The target was a DsrH/TusB family sulfur metabolism protein from Thalassolituus, possibly a single domain of it, and the binder was a nanobody. Every structure and effect on binding described here came from computation, not measurement.

Target sequence: MTIHMLFSANQQTLSEASAMLKDKDTLLLVGNGCYLAEQVKHSNSLALSQDMAARGQTNTTIKLISDSEWVELVASSDQVISWLD

Starting nanobody: EVQLVESGGGLVQPGGSLRLSCAASGSISSVFLKAWYRQAPGKGRELVAGILLDGITSYADSVKGRFTISRDNAKNTLYLQMNSLRPEDTAVYYCAFLVNPNGGSIYTYYWGQGTLVTVSS

A model of the two together, with the target as the first chain:
């Protein structure tokens, strides 16, 4: 299982990440990636609670995780791909 | 290529302390996660403690308040201070680094060989 971390608010970057996602993979919104929360279509998607709150992203249905849960999520994965601008 | 070597395991009485070390060598561009895992006989491997690049930590509930993860970035070394050891802490302890070897976007794990910790009277 691969974790894809989206750090970018760029919709093209989200599209590139989405094209590589497999059904069992997790998409995690980090930092400015949280601005794209309403545009995520992948069923197994998460966002960091603190980063969402800092950007005023309060009206979304995406599941939130804490910073400590972020460590645990990464530690449970086989690999991580980071998506930057 | 990255190599990890653990040390500091051994036999200790309940209530005792050990300090595990994990020395990393080789070509490292960046390390996103440094972590200690353990595997008791007949059980799956579990996360004990992890530390992300930016310093965020997490601990298994069973070790909170007793174990402390720390790192020395100048030496590429990871530590686990284990205090108040209990028989249920008996396991092989593994360090792992989630590494981006080439400066790209992909991080993969490198594992040490493991060090045995036995907590027994």
């Amino acid at each position: 299982m691969t974790i894809h971390m989206l750090f970018s608010a760029n919709q093209q970057t989200l599209s590139e990440a989405s094209a590589m996602l497999k059904d069992k993979d997790t998409l995690l919104l980090v930092g400015n990636g949280c601005y794209l929360a309403e545009q995520v279509k992948h069923s197994n998607s998460l966002a960091l609670s603190q980063d969402m709150a800092a950007r005023g992203q309060t009206n979304t249905t995406i599941k939130l995780i804490s910073d400590s849960e972020w460590v645990e999520l990464v530690a449970s994965s086989d690999q991580v791909i980071s998506w930057l601008d | 290529e990255v190599q990890l070597v653990e040390s500091g395991g051994g036999l200790v009485q309940p209530g005792g302390s050990l300090r595990l070390s994990c020395a990393a060598s080789g070509s490292i561009s960046s390390v996103f996660l440094k972590a200690w895992y353990r595997q008791a006989p007949g059980k799956g491997r579990e996360l004990v403690a992890g530390i992300l690049l930016d310093g965020i930590t997490s601990y298994a509930d069973s070790v909170k308040g007793r174990f402390t993860i720390s790192r020395d970035n100048a030496k590429n070394t990871l530590y686990l201070q284990m205090n108040s050891l209990r028989p249920e802490d008996t396991a092989v302890y593994y360090c792992a680094f989630l590494v981006n070897p080439n400066g790209g976007s992909i991080y993969t794990y490198y594992w040490g060989q493991g060090t045995l910790v036995t907590v027994s009277s």

Numbering runs sequentially along each chain, without an antibody scheme. The nanobody's CDR1, CDR2 and framework covered a target helix running from Asp67 to Ala75, with binder Phe32 also reaching target Met5. CDR3 lay along a neighbouring strand, where binder Ser105 and Tyr107 formed backbone hydrogen bonds with target Ser82 and Val80.

## Trial 1

Replacing serine 105 with asparagine and tyrosine 109 with proline was predicted to improve binding. Asn105 kept the backbone pairing with target Ser82 and added a hydrogen bond to that residue's backbone, while binder Ile106 gained contact with target Gln79. Pro109 gave up the tyrosine's hydrogen bond to target Val74 and only grazed Asp78. Either replacement could have been responsible, and both were carried forward.

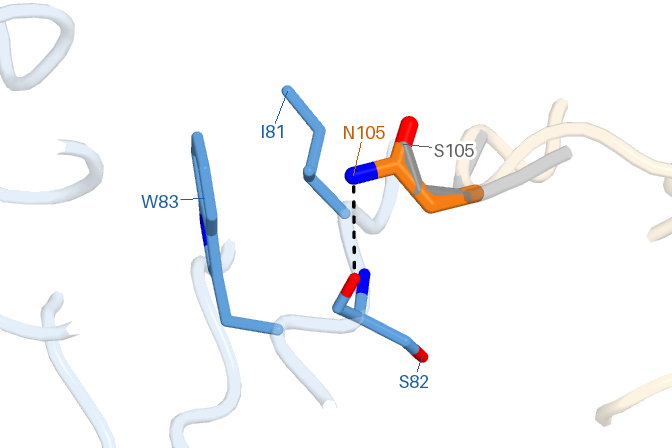
Serine 105 to asparagine beside target Ile81, Ser82 and Trp83, with the old side chain gray, the new one orange and target residues blue. Each close-up shows one of several predicted models, with close polar atoms joined by dashes; the text counts only contacts that most of the models share.

## Trial 2

With leucine 52 changed to histidine and serine 58 to aspartate, predicted affinity fell sharply. The variant could not be placed reliably on the target. Leu52 had rested on target Trp70, Val71 and Val74, and Ser58 had hydrogen-bonded to target Glu72. Histidine may have been too polar for that hydrophobic patch, and aspartate may have repelled the glutamate.

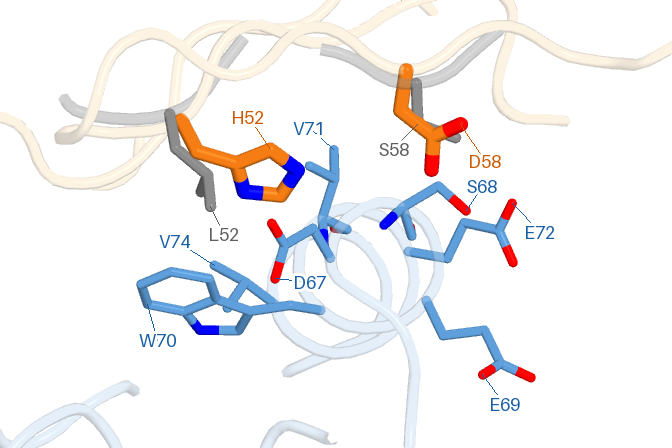
Leucine 52 to histidine and serine 58 to aspartate, overlaid on the earlier pose near target Trp70, Val71, Glu72 and Val74.

## Trial 3

Leucine 33 to proline, with asparagine 105 back to serine, gave a far poorer predicted binder. No dependable binding arrangement emerged. Serine had already paired with the target strand in the starting design, so suspicion fell on proline, which could have distorted CDR1 and removed the leucine's packing against target Val74 and Ala75.

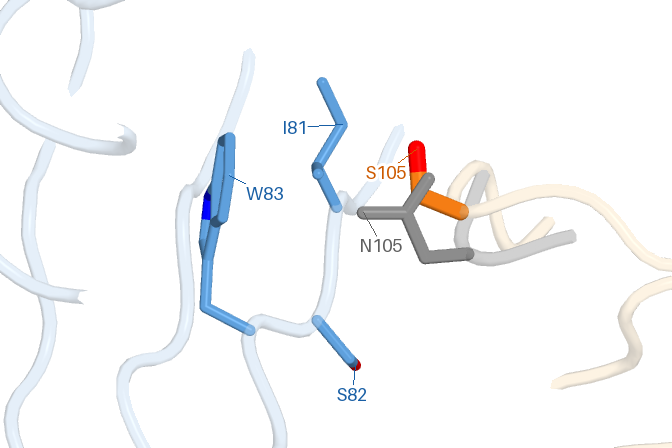
Asparagine 105 to serine near target Ile81, Ser82 and Trp83.

## Trial 4

Changing leucine 52 to tyrosine and leucine 98 to isoleucine was predicted to impair binding severely. The position of the nanobody again became uncertain. Leu98 had touched target Val80, and isoleucine's branching might have fitted differently there. Alternatively, a ring at binder position 52, whether histidine or tyrosine, may have crowded the target helix.

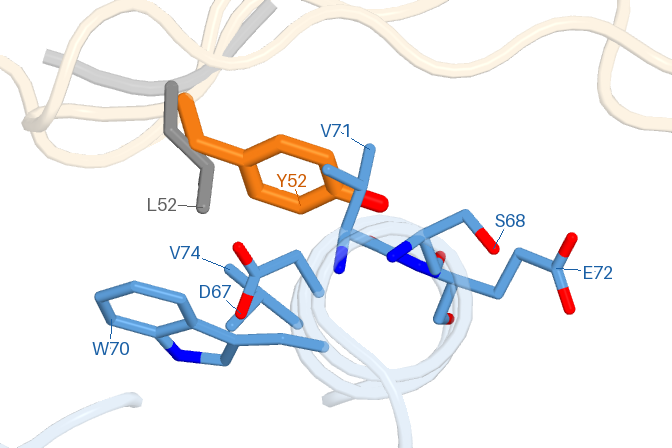
Leucine 52 to tyrosine, superimposed on the earlier pose beside target Trp70, Val71 and Val74.

## Trial 5

The variant with tyrosine 107 changed to serine and threonine 108 to phenylalanine was expected to be a weaker binder. Ser107 preserved the backbone hydrogen bond to target Val80 but lost the ring's packing against it, a plausible cost. Phe108 offered little in return, only brushing target Gln79.

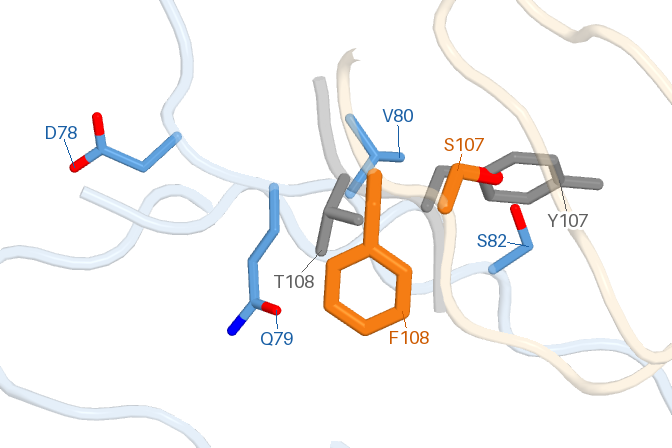
Tyrosine 107 to serine and threonine 108 to phenylalanine along target Asp78, Gln79, Val80 and Ser82.

## Trial 6

Phenylalanine 32 to tyrosine and leucine 33 to phenylalanine together lowered predicted affinity greatly. Tyr32 stayed against target Met5 and Trp70 but left Val74. Phe33 added target Val71 to the leucine's contacts, and binder Ser58 gained a hydrogen bond to target Ser68. These contacts did not explain so large a fall, though the extra bulk may have strained the fit.

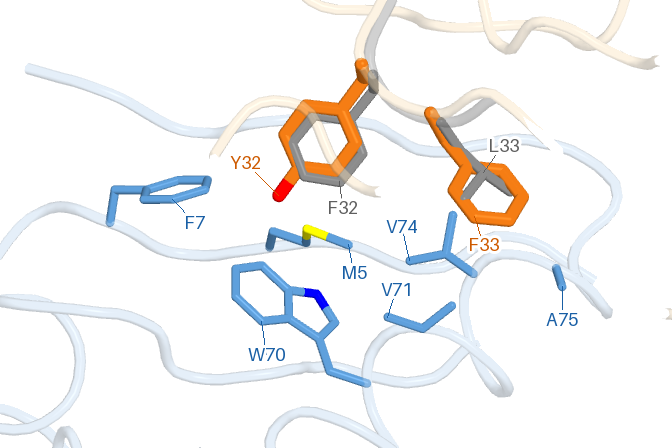
Phenylalanine 32 to tyrosine and leucine 33 to phenylalanine against target Met5, Trp70, Val71, Val74 and Ala75.

## Trial 7

After threonine 57 became proline and threonine 108 became serine, the design was predicted to bind much more weakly. Neither threonine had made more than glancing contact, but binder Ser58 lost its hydrogen bond to target Glu72. Proline, which restricts the backbone, may have displaced its neighbour.

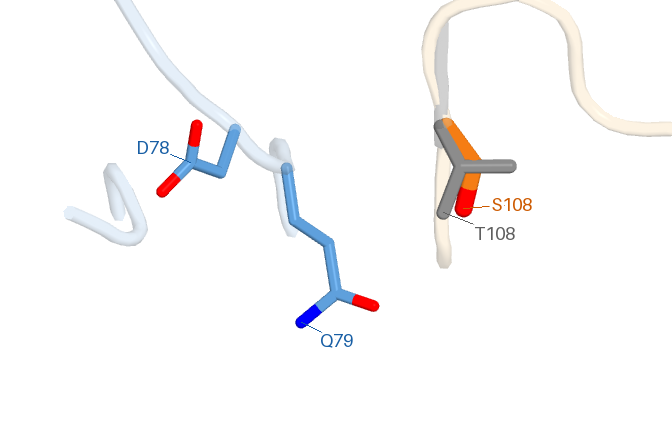
Threonine 108 to serine beside target Asp78 and Gln79.

## Trial 8

Aspartate 54 to asparagine, with leucine 98 to lysine, made a better predicted binder. Leu98 had packed against target Val80, whereas Lys98 lay against Val74 and hydrogen-bonded to the backbone of Ser77. Its amine probably suited the carbonyl oxygens exposed where the helix ends. Asn54 only skimmed target Trp70, as before, though removing a negative charge near an acidic surface could also have helped. Both replacements joined the best design so far.

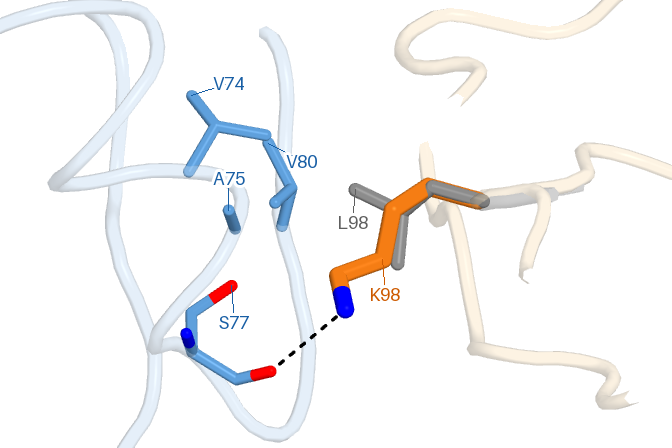
Leucine 98 to lysine among target Val74, Ala75, Ser77 and Val80.

## Trial 9

Phenylalanine 32 to leucine and valine 99 to isoleucine left predicted affinity about the same. Leu32 held target Met5 and Val74 and exchanged Trp70 for Val80, suggesting that this hydrophobic site did not require a ring. Binder position 99 made no lasting contact in either form. The pair was not kept.

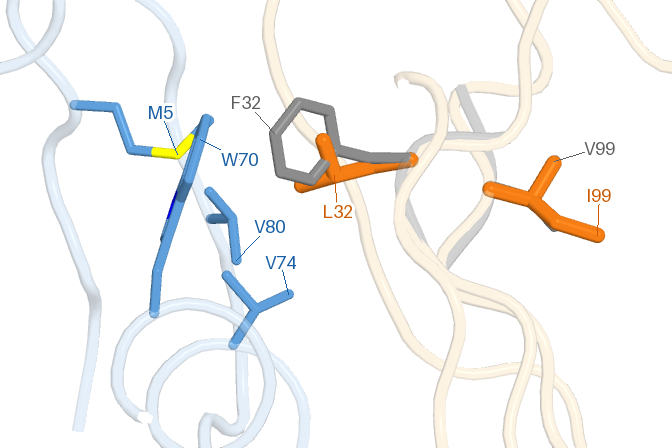
Phenylalanine 32 to leucine, with valine 99 to isoleucine, near target Met5, Trp70, Val74 and Val80.

## Trial 10

Replacing lysine 34 with methionine and isoleucine 106 with valine had little effect on predicted binding. Val106 packed against target Gln79 and Ile81 as isoleucine had, and position 34 stayed out of steady contact. Binder Lys98 gained a hydrogen bond to the target Val74 backbone, while binder Ile56 lost target Val71. The best design so far stood.

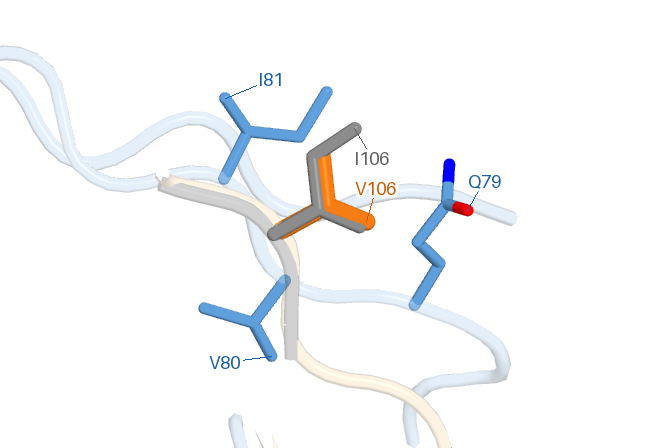
Isoleucine 106 to valine beside target Gln79, Val80 and Ile81.

## Trial 11

Asparagine 100 to aspartate, again with isoleucine 106 to valine, was predicted to bind more tightly, and both replacements were retained. Val106 kept the same partners. Binder Lys98 now hydrogen-bonded to the backbone of target Ala75, Asn105 traded its extra hydrogen bond for packing on target Ser82, and Ile56 slipped off target Val71. Comparison with the previous trial pointed toward Asp100, or toward keeping Lys34. Neither had steady target contact, so any benefit was presumably indirect.

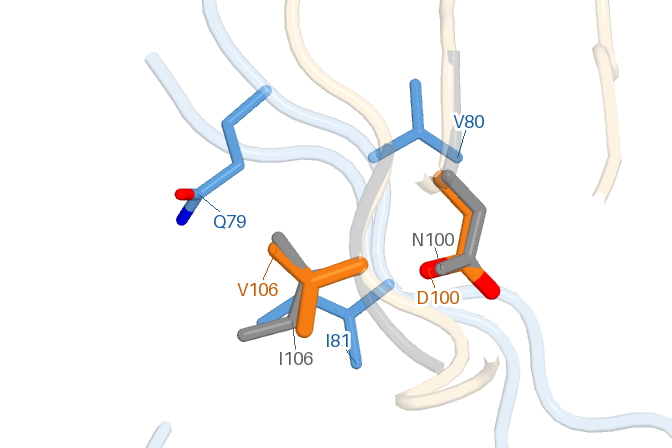
Isoleucine 106 to valine, with asparagine 100 to aspartate, near target Gln79, Val80 and Ile81.

## Trial 12

Predicted affinity dropped steeply with glycine 50 changed to lysine and asparagine 105 to serine. Ser105 preserved the asparagine's contacts. Lys50 reached target Val71, Glu72 and Ala75, forming a salt bridge with the glutamate, but binder Leu47 lost Glu72 and Ala75, and binder Ser58 lost target Ser68. A long side chain in place of glycine may have pushed its neighbours off the helix.

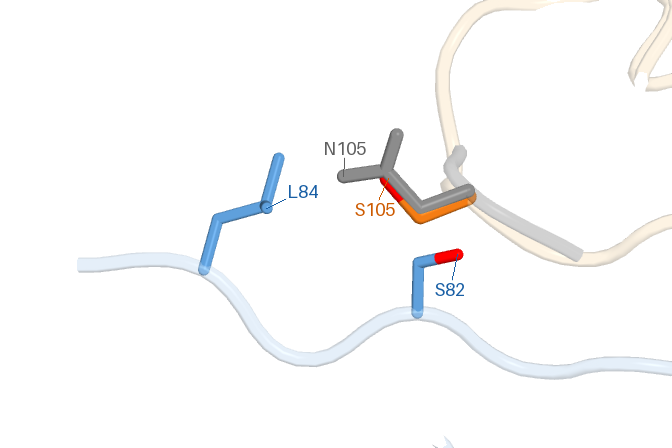
Asparagine 105 to serine beside target Ser82 and Leu84.

## Trial 13

Glycine 50 to alanine and asparagine 54 to arginine were together predicted to impair binding. Ala50 only grazed target Val71, and Arg54 brushed target Phe7 and Trp70. Despite new packing by binder Ile56 and Thr108, Leu47 again lost target Glu72 and Ser58 lost target Ser68. The repeated losses suggested that even a methyl group at position 50 was intrusive, though arginine could have contributed.

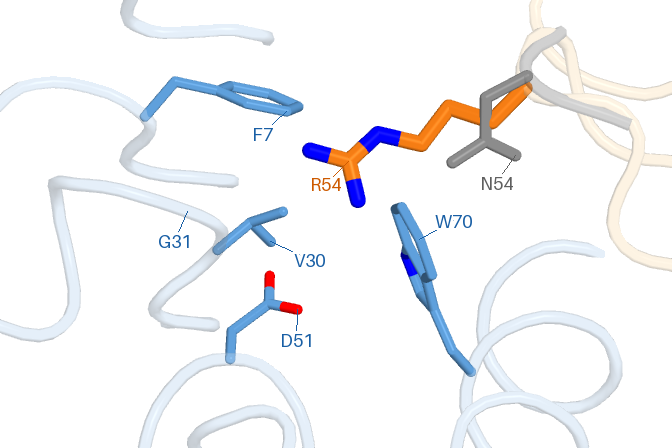
Asparagine 54 to arginine near target Phe7, Asp51 and Trp70.

## Trial 14

Phenylalanine 32 to tyrosine, this time with isoleucine 56 to valine, gave a comparable predicted binder and was not adopted. Tyr32 again lost target Val74. Val56 kept target Asp67 and swapped Trp70 for Val71, while binder Asn54 settled against Trp70. Tolerance of tyrosine here made Phe33 the likelier cause of the fall in trial 6.

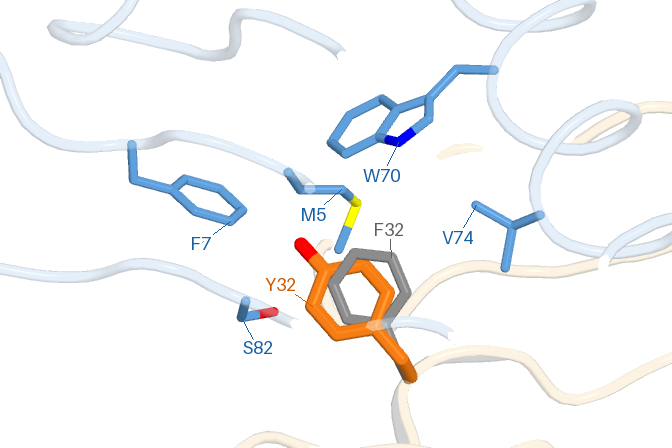
Phenylalanine 32 to tyrosine near target Met5, Trp70 and Val74.

## Trial 15

With lysine 98 changed to histidine and tyrosine 107 to phenylalanine, predicted affinity held roughly steady. His98 hydrogen-bonded to target Val74 and Ser77, apparently filling the lysine's role. Phe107 retained both backbone pairing and packing with target Val80, so the hydroxyl seemed dispensable. Neither replacement was carried forward.

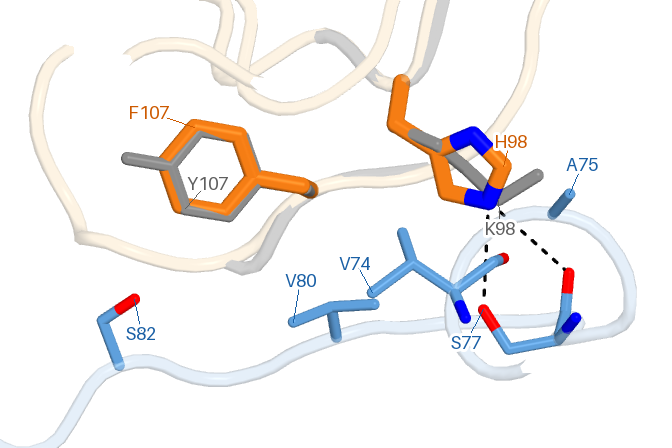
Lysine 98 to histidine and tyrosine 107 to phenylalanine beside target Val74, Ser77 and Val80.

## Trial 16

Asparagine 54 to serine and serine 58 to proline produced what was expected to be a much weaker binder. Ser54 remained marginal to target Trp70. Pro58 still packed against target Ser68 and Val71 but could not donate a hydrogen bond to Glu72, and binder Leu52 lost target Val74. As in trial 7, a CDR2 proline coincided with loss of the Glu72 bond, a likely contributor.

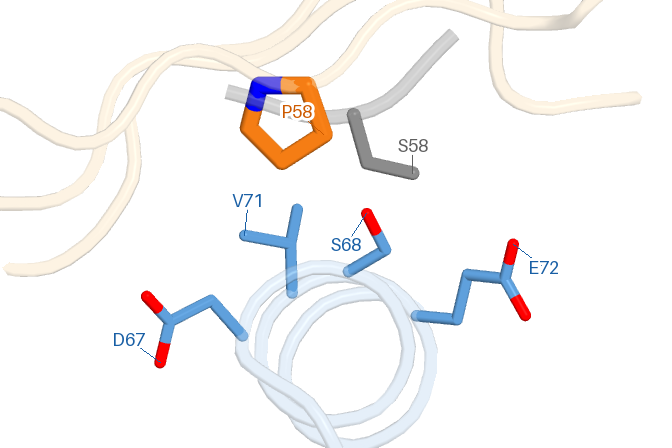
Serine 58 to proline against target Ser68, Val71 and Glu72.

## The resulting design

The best design overall came from trial 11. It carried Asn54, Lys98, Asp100, Asn105, Val106 and Pro109, had a confidently modelled interface, and was predicted to bind far more tightly than the starting nanobody.

Final sequence: EVQLVESGGGLVQPGGSLRLSCAASGSISSVFLKAWYRQAPGKGRELVAGILLNGITSYADSVKGRFTISRDNAKNTLYLQMNSLRPEDTAVYYCAFKVDPNGGNVYTPYWGQGTLVTVSS

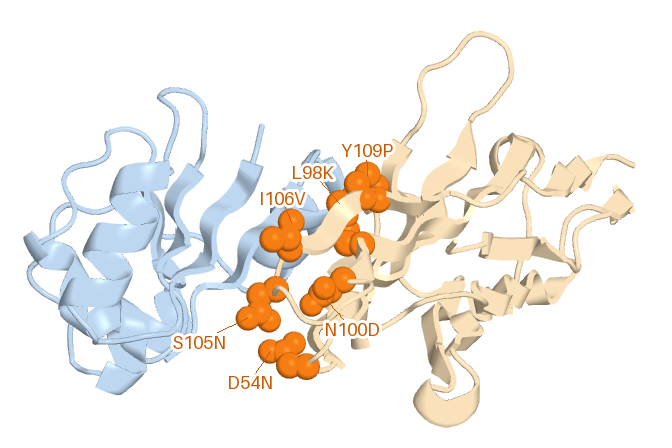
The final complex, with the target pale blue, the binder pale orange and side chains that differ from the start as orange spheres.

Because replacements came in pairs, preferences at single positions remained inferences. The predictions favored hydrophobic cover for target Met5, Trp70, Val71, Val74 and Ala75, with leucines at binder positions 33, 47 and 52 and more latitude at 32 and 56. They favored hydrogen-bond donors along the helix: Ser58 for target Glu72, and Tyr37 with lysine or histidine at 98 for the backbone at its end. On the target strand, they favored backbone pairing through binder positions 105 and 107, valine or isoleucine at 106, and an aromatic ring at 107 against target Val80. They disfavored variants with proline at binder positions 33, 57 or 58, rings at 33 or 52, a negative charge at 58, or a side chain replacing Gly50, even one that formed a salt bridge.